# Nanobody mutants against a winged helix-turn-helix protein

The target was a winged helix-turn-helix domain-containing protein: MRYSGDWMSLVDDRILEYIHENESGSPKEIMEEGRLQYSRQHVARRCRKLAEKGLLKHLGNAVYMITNEGEAYLEGRLDTQNWVYINNGDGSATSGVEDSKSSSEEQES

The starting nanobody, numbered sequentially along its chain, was: QLQLVESGGGLVQAGGSMRLSCAASRNTADDQIGWHRQAPGKQRELVAKILSGGILYADSVKGRFTISRDNTKNTVYLQMNSLKVEDTAVYYCAAFSFDENQQYWGQGTQVTVSS

All structures and binding effects described here were computed, and none was measured.

## Mutant 1

What Ser52 to Lys and Gln103 to Trp did to predicted binding was weaken it greatly. In the binder, Ser52 of CDR2 had hydrogen-bonded to target Glu69 through both backbone and side chain, and Gln103 of CDR3 to the backbone of target Tyr85. The mutant could not be placed reliably, but either larger side chain may have disrupted these bonds.

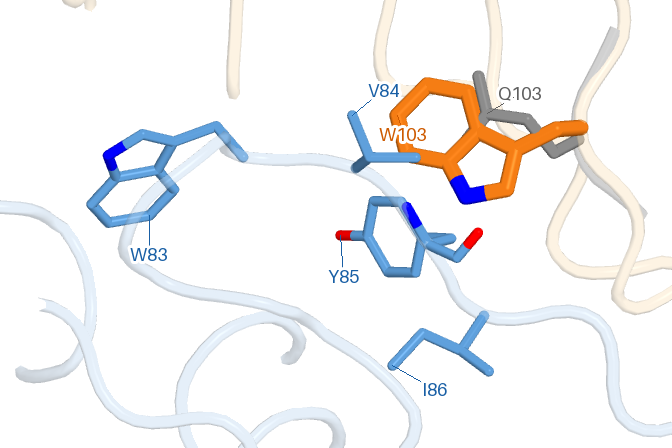
Gln103 to Trp on the earlier pose, with the old side chain gray, the new one orange and target Trp83 through Ile86 blue. Here and below, any dashes link polar atoms that lie close in one sampled model; the text goes by what most predictions agree on, which may be fewer bonds.

## Mutant 2

For Gln32 to Val with Ser52 to Asn, the predicted outcome was a loss of affinity. Gln32 of CDR1 had hydrogen-bonded to target Glu69 and Tyr85, which a valine side chain cannot do. Both mutations altered partners of Glu69, and no dependable structure emerged to show which mattered.

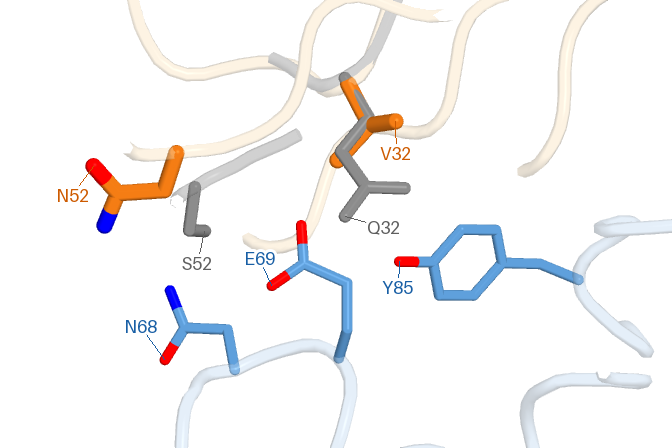
Gln32 to Val and Ser52 to Asn on the earlier pose, beside target Asn68, Glu69 and Tyr85.

## Mutant 3

Once Phe96 to Ser and Phe98 to Leu were introduced, the nanobody became a weaker predicted binder. These CDR3 rings had rested against target Tyr85 and Asn68, respectively. The new arrangement was uncertain, although smaller side chains would plausibly cover less of that surface.

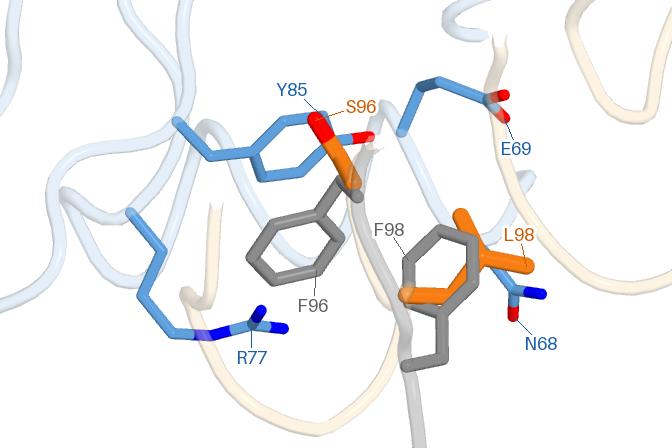
Phe96 to Ser and Phe98 to Leu on the earlier pose, near target Asn68 and Tyr85.

## Mutant 4

Phe96 to Tyr left predicted binding about as it was. The ring stayed against target Tyr85, and the residue gained a hydrogen bond to target Arg77. The binder also shifted, pairing its Lys62 with target Glu52 in a salt bridge. These additions brought no clear benefit, so the mutation was not kept.

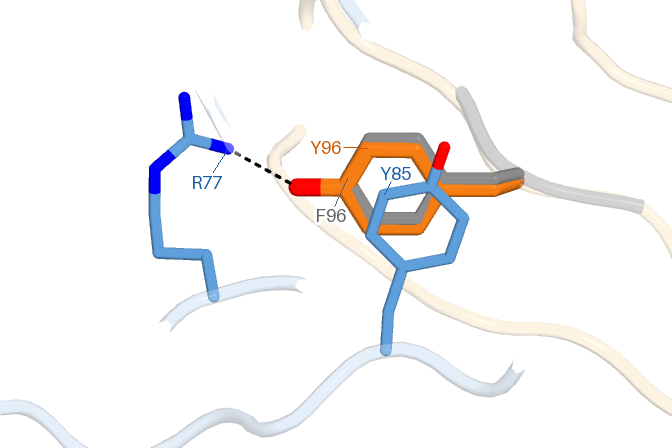
Phe96 to Tyr on the new pose, with target Arg77 and Tyr85.

## Mutant 5

For Leu56 to Asp with Glu100 to Asp, the prediction was lower affinity. Binder Leu56 had lain against target Trp83, whereas Glu100 had no steady partner. Putting a charge beside the indole ring is the likelier cause, though the mutant's placement was unresolved.

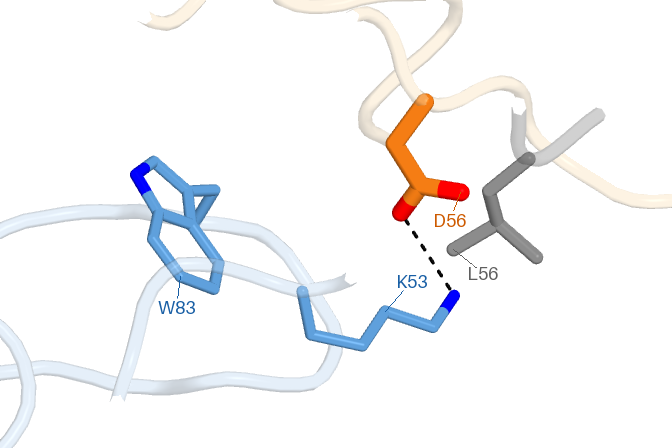
Leu56 to Asp, with target Lys53 and Trp83.

## Mutant 6

Once Asn101 to Tyr was introduced, modelled binding was neither clearly tighter nor weaker. The asparagine had only grazed target Arg77 and Asn87, while the tyrosine leaned on Arg77 and hydrogen-bonded to the backbone of target Ile86. The binder moved, gaining the salt bridge from its Lys62 to target Glu52 but lifting its Phe98 off target Asn68. Gains and losses may have cancelled, and the start remained the running best.

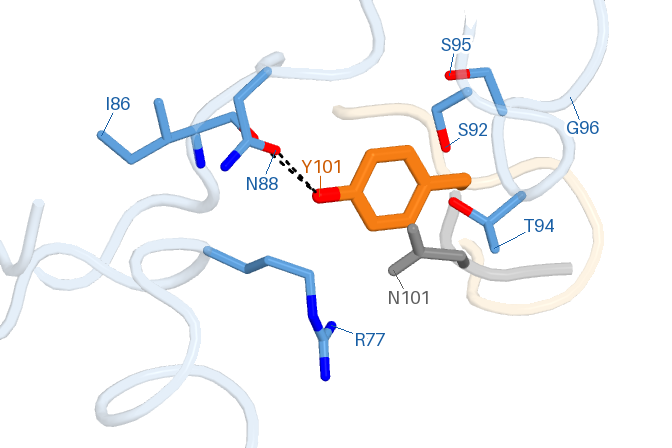
Asn101 to Tyr, near target Arg77, Ile86 and Asn88.

## Mutant 7

What Ser52 to Thr and Leu56 to Phe did to computed binding was weaken it sharply. Both mutations kept the general chemistry but added bulk, beside target Glu69 and Trp83, respectively. Crowding is a reasonable guess, with no trustworthy structure to confirm it.

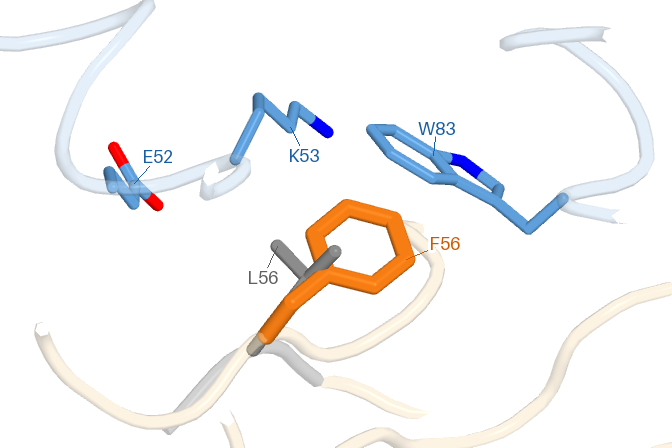
Leu56 to Phe, with target Glu52, Lys53 and Trp83.

## Mutant 8

For Phe96 to Ser alone, the predicted outcome was reduced affinity. The binder no longer settled into a convincing position. This single mutation suggests that target Tyr85 needed a substantial side chain to lie against, which serine could not supply.

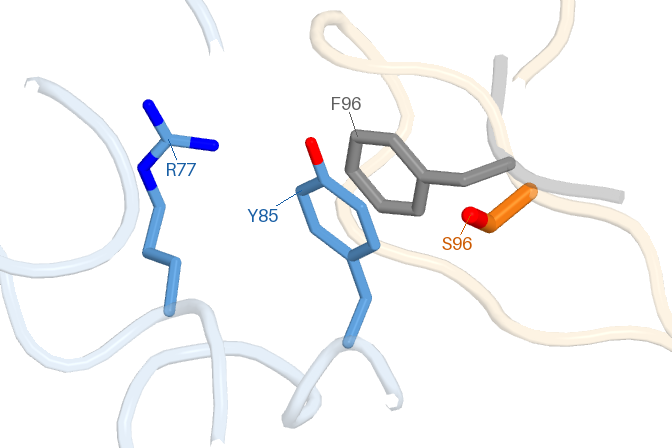
Phe96 to Ser, with target Arg77 and Tyr85.

## Mutant 9

Once Leu51 to Arg and Leu56 to Glu were introduced, the nanobody became a far weaker predicted binder. The leucines had touched target Glu69 and Trp83, respectively, and the new contacts could not be assigned. Although arginine can pair with glutamate, this patch appeared to prefer nonpolar partners.

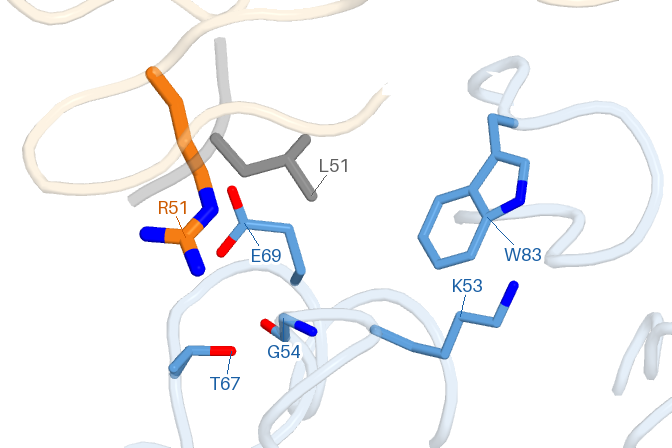
Leu51 to Arg on the earlier pose, near target Thr67, Glu69 and Trp83.

## Mutant 10

What Gln32 to His did to predicted binding was weaken it. The shorter, stiffer histidine may have been unable to reproduce glutamine's hydrogen bonds to target Glu69 and Tyr85 while still taking up room. Its own contacts remained uncertain.

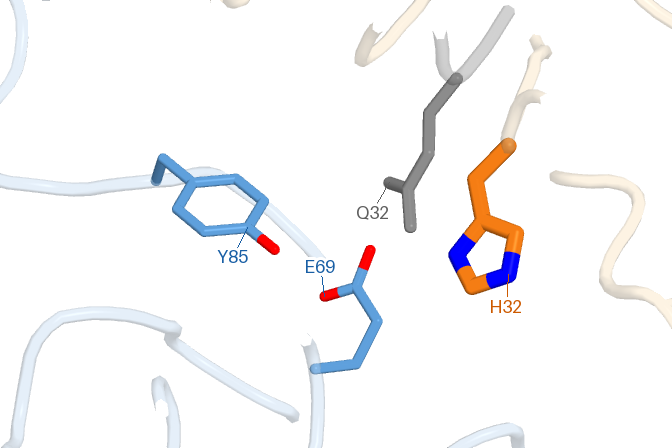
Gln32 to His, with target Glu69 and Tyr85.

## Mutant 11

For Gln32 to Ser, the predicted outcome was a gain of affinity. Serine gave up the hydrogen bonds to target Glu69 and Tyr85 and scarcely reached either residue, but the binder resettled with its framework His36 against target Trp83. A small polar residue may have allowed a better overall fit. This mutant became the running best.

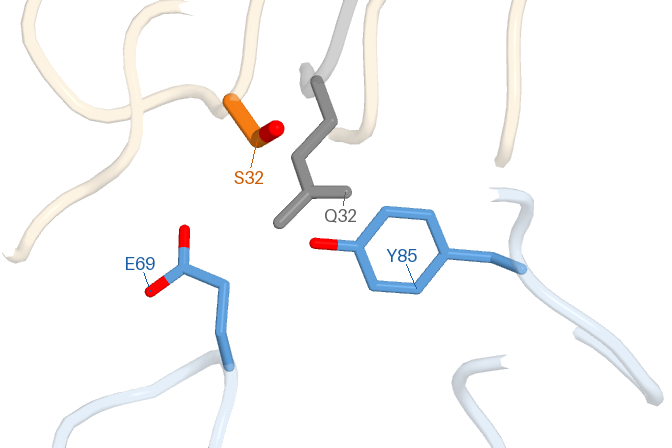
Gln32 to Ser, with target Glu69 and Tyr85.

## Mutant 12

Once Ser52 to Asn and Asn101 to Gln were introduced, modelled binding became much weaker. Gln101 kept the hydrogen bond to target Arg77 that Asn101 made in the running best. Asn52, however, lost both bonds to target Glu69, making it the likelier cause. Binder His36 also moved from target Trp83 to Asn82 and Val84.

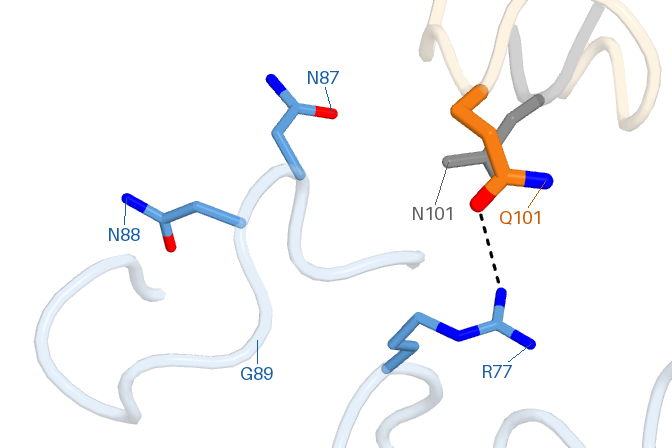
Asn101 to Gln, near target Arg77, Asn87 and Asn88.

## Mutant 13

What Gly53 to Val and Asn101 to Tyr did to predicted binding was strengthen it. Where glycine had made little contact, valine reached target Lys57 and Thr67. Tyr101 exchanged a hydrogen bond with target Arg77 for packing against it, and binder His36 left target Trp83 as the pose changed. Added contact surface may explain the gain, though neither mutation was tested alone in this background. Both joined Ser32 in the running best.

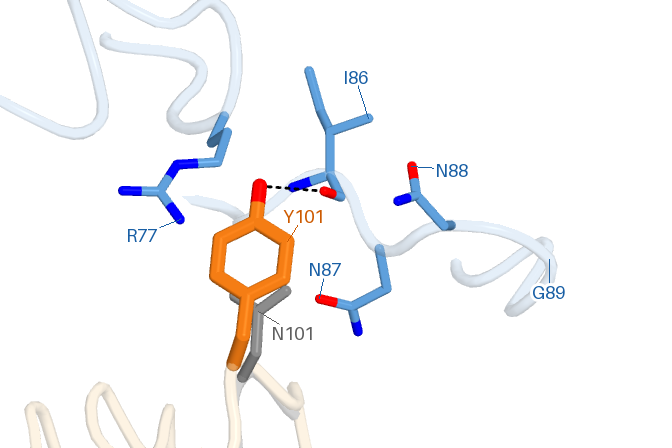
Asn101 to Tyr, near target Arg77, Ile86 and Asn87.

## Mutant 14

For Val53 to Thr with Phe96 to Met, the prediction was a large loss of affinity. Thr53 still met target Lys57 but lost Thr67, while Met96 stayed against target Tyr85. Binder Ser52, although unchanged, lost both hydrogen bonds to target Glu69, so much of the damage may have been indirect.

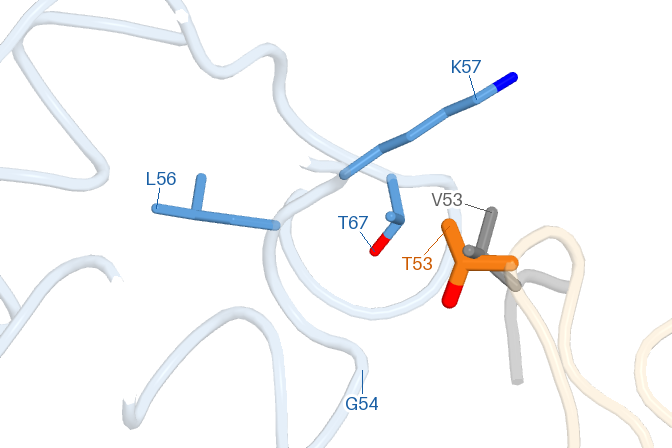
Val53 to Thr, near target Lys57 and Thr67.

## Mutant 15

Once Leu51 to Glu and Phe96 to Tyr were introduced, the nanobody became a weaker predicted binder. Glu51 gained packing and a hydrogen bond with target Trp83 but remained against target Glu69, where like charges probably repelled. In the shifted pose, Tyr96 touched target Tyr85 without bonding to Arg77.

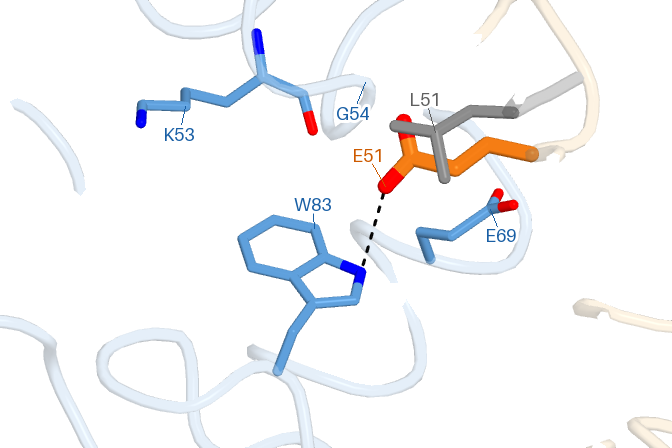
Leu51 to Glu, near target Glu69 and Trp83.

## Mutant 16

What Phe96 to Tyr and Asp99 to Lys did to computed binding was strengthen it. Tyr96 kept its ring against target Tyr85 and hydrogen-bonded to target Arg77, while a shift drew binder Leu56 away from target Lys53. Neither residue at binder position 99 made a lasting contact, so the role of the charge reversal was unclear. Both mutations entered the running best.

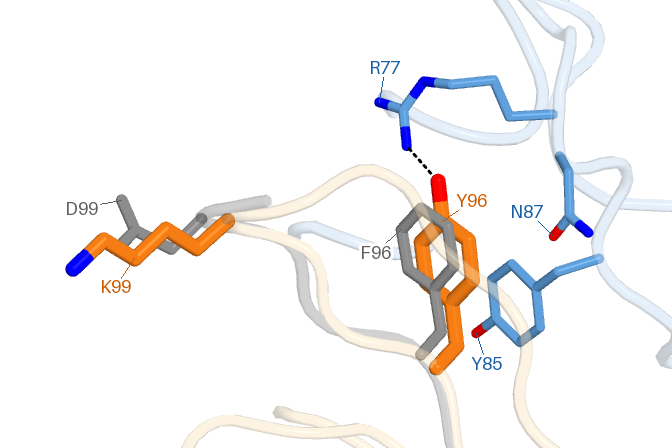
Phe96 to Tyr and Asp99 to Lys, with target Arg77, Tyr85 and Asn87.

## Mutant 17

For Ile33 to Met with Tyr96 to Phe, the predicted outcome was a steep fall in affinity. Removing the hydroxyl ended the bond to target Arg77 but preserved packing against Tyr85. Binder residue 33 had no steady target contact in either form, so any effect it had may have come through the nanobody's own structure.

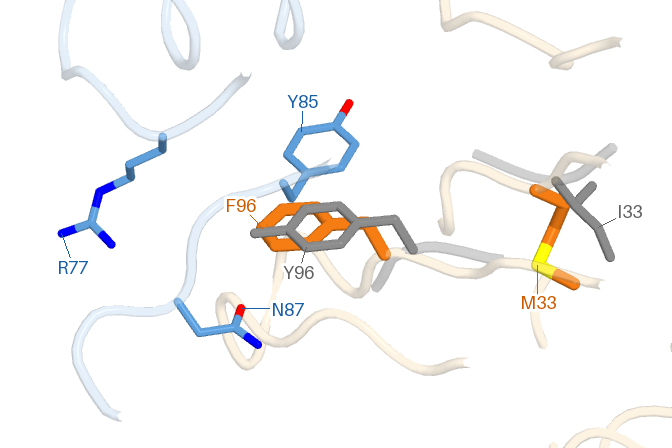
Ile33 to Met and Tyr96 to Phe, with target Arg77, Tyr85 and Asn87.

## Mutant 18

Once Ser32 to Gln and Tyr101 to Asn were introduced, predicted binding became weaker. In the running best, Ser32 touched and hydrogen-bonded to target Tyr85. Glutamine did the same and added a bond to target Glu69, while Asn101 lost most of the contact with target Arg77. An extra hydrogen bond thus did not guarantee a better design.

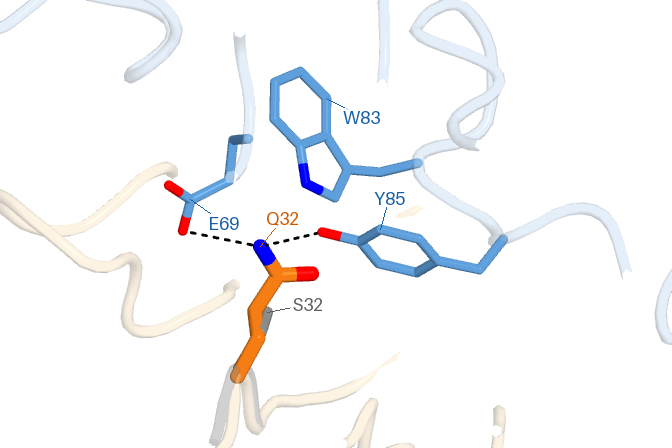
Ser32 to Gln on the new pose, with target Glu69, Trp83 and Tyr85.

## Mutant 19

What Tyr96 to Phe alone did to predicted binding was weaken it. The ring still met target Tyr85 and a shift brought binder His36 onto target Val84, but the bond to target Arg77 was gone. The hydroxyl therefore appeared useful here, although it had made little difference in mutant 4. The larger loss in mutant 17 suggests that Met33 carried a cost of its own.

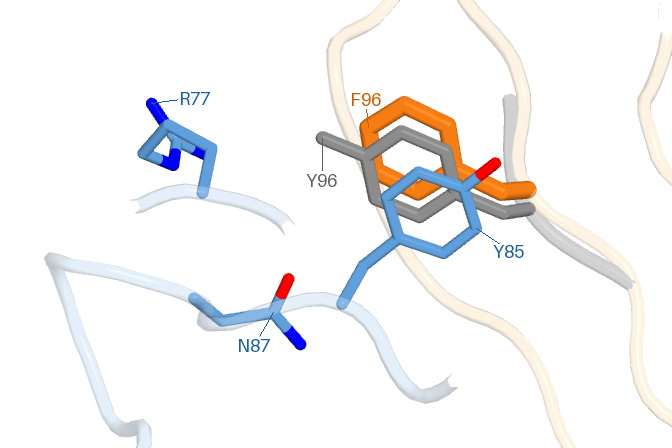
Tyr96 to Phe, with target Arg77, Tyr85 and Asn87.

## The best design and what the target wants

Mutant 16 was the best overall, with far better predicted binding than the start and a confidently modelled interface. It carried Gln32 to Ser, Gly53 to Val, Phe96 to Tyr, Asp99 to Lys and Asn101 to Tyr.

Its sequence was: QLQLVESGGGLVQAGGSMRLSCAASRNTADDSIGWHRQAPGKQRELVAKILSVGILYADSVKGRFTISRDNTKNTVYLQMNSLKVEDTAVYYCAAYSFKEYQQYWGQGTQVTVSS

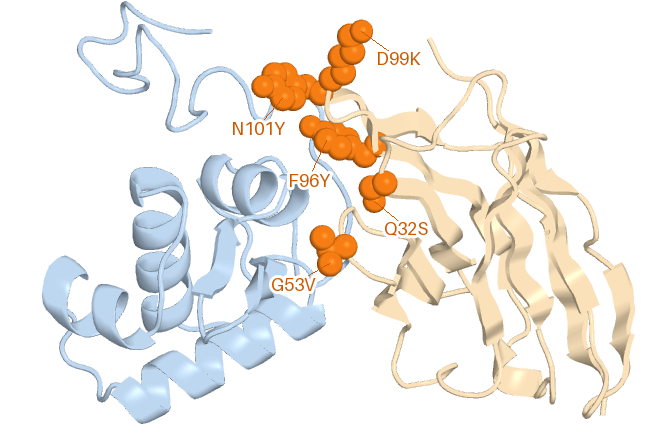
The final complex, with the target pale blue, the binder pale orange and side chains that differ from the start as orange spheres.

The predictions favored a binder that covered the target loop from Trp83 to Tyr85. Binder Leu46, Lys49, Leu51 and Leu56 surrounded Trp83, with His36 bonding to its backbone, and binder Trp105 covered Val84. Binder Ser32, Tyr96, Phe98 and Gln103 gathered around Tyr85.

In CDR2, the predictions favored serine at 52 for its two hydrogen bonds to target Glu69, with aliphatic residues at 51, 53 and 56. Every mutant that replaced Ser52 fared worse, although each carried a second mutation. Elsewhere they favored a small polar residue at 32 and tyrosines at 96 and 101 facing target Arg77, though neither tyrosine helped alone in the starting design.

The changes to avoid, judged largely from paired mutations, were charge at binder positions 51 or 56, extra bulk at 52, methionine at 33 and loss of the ring at 96.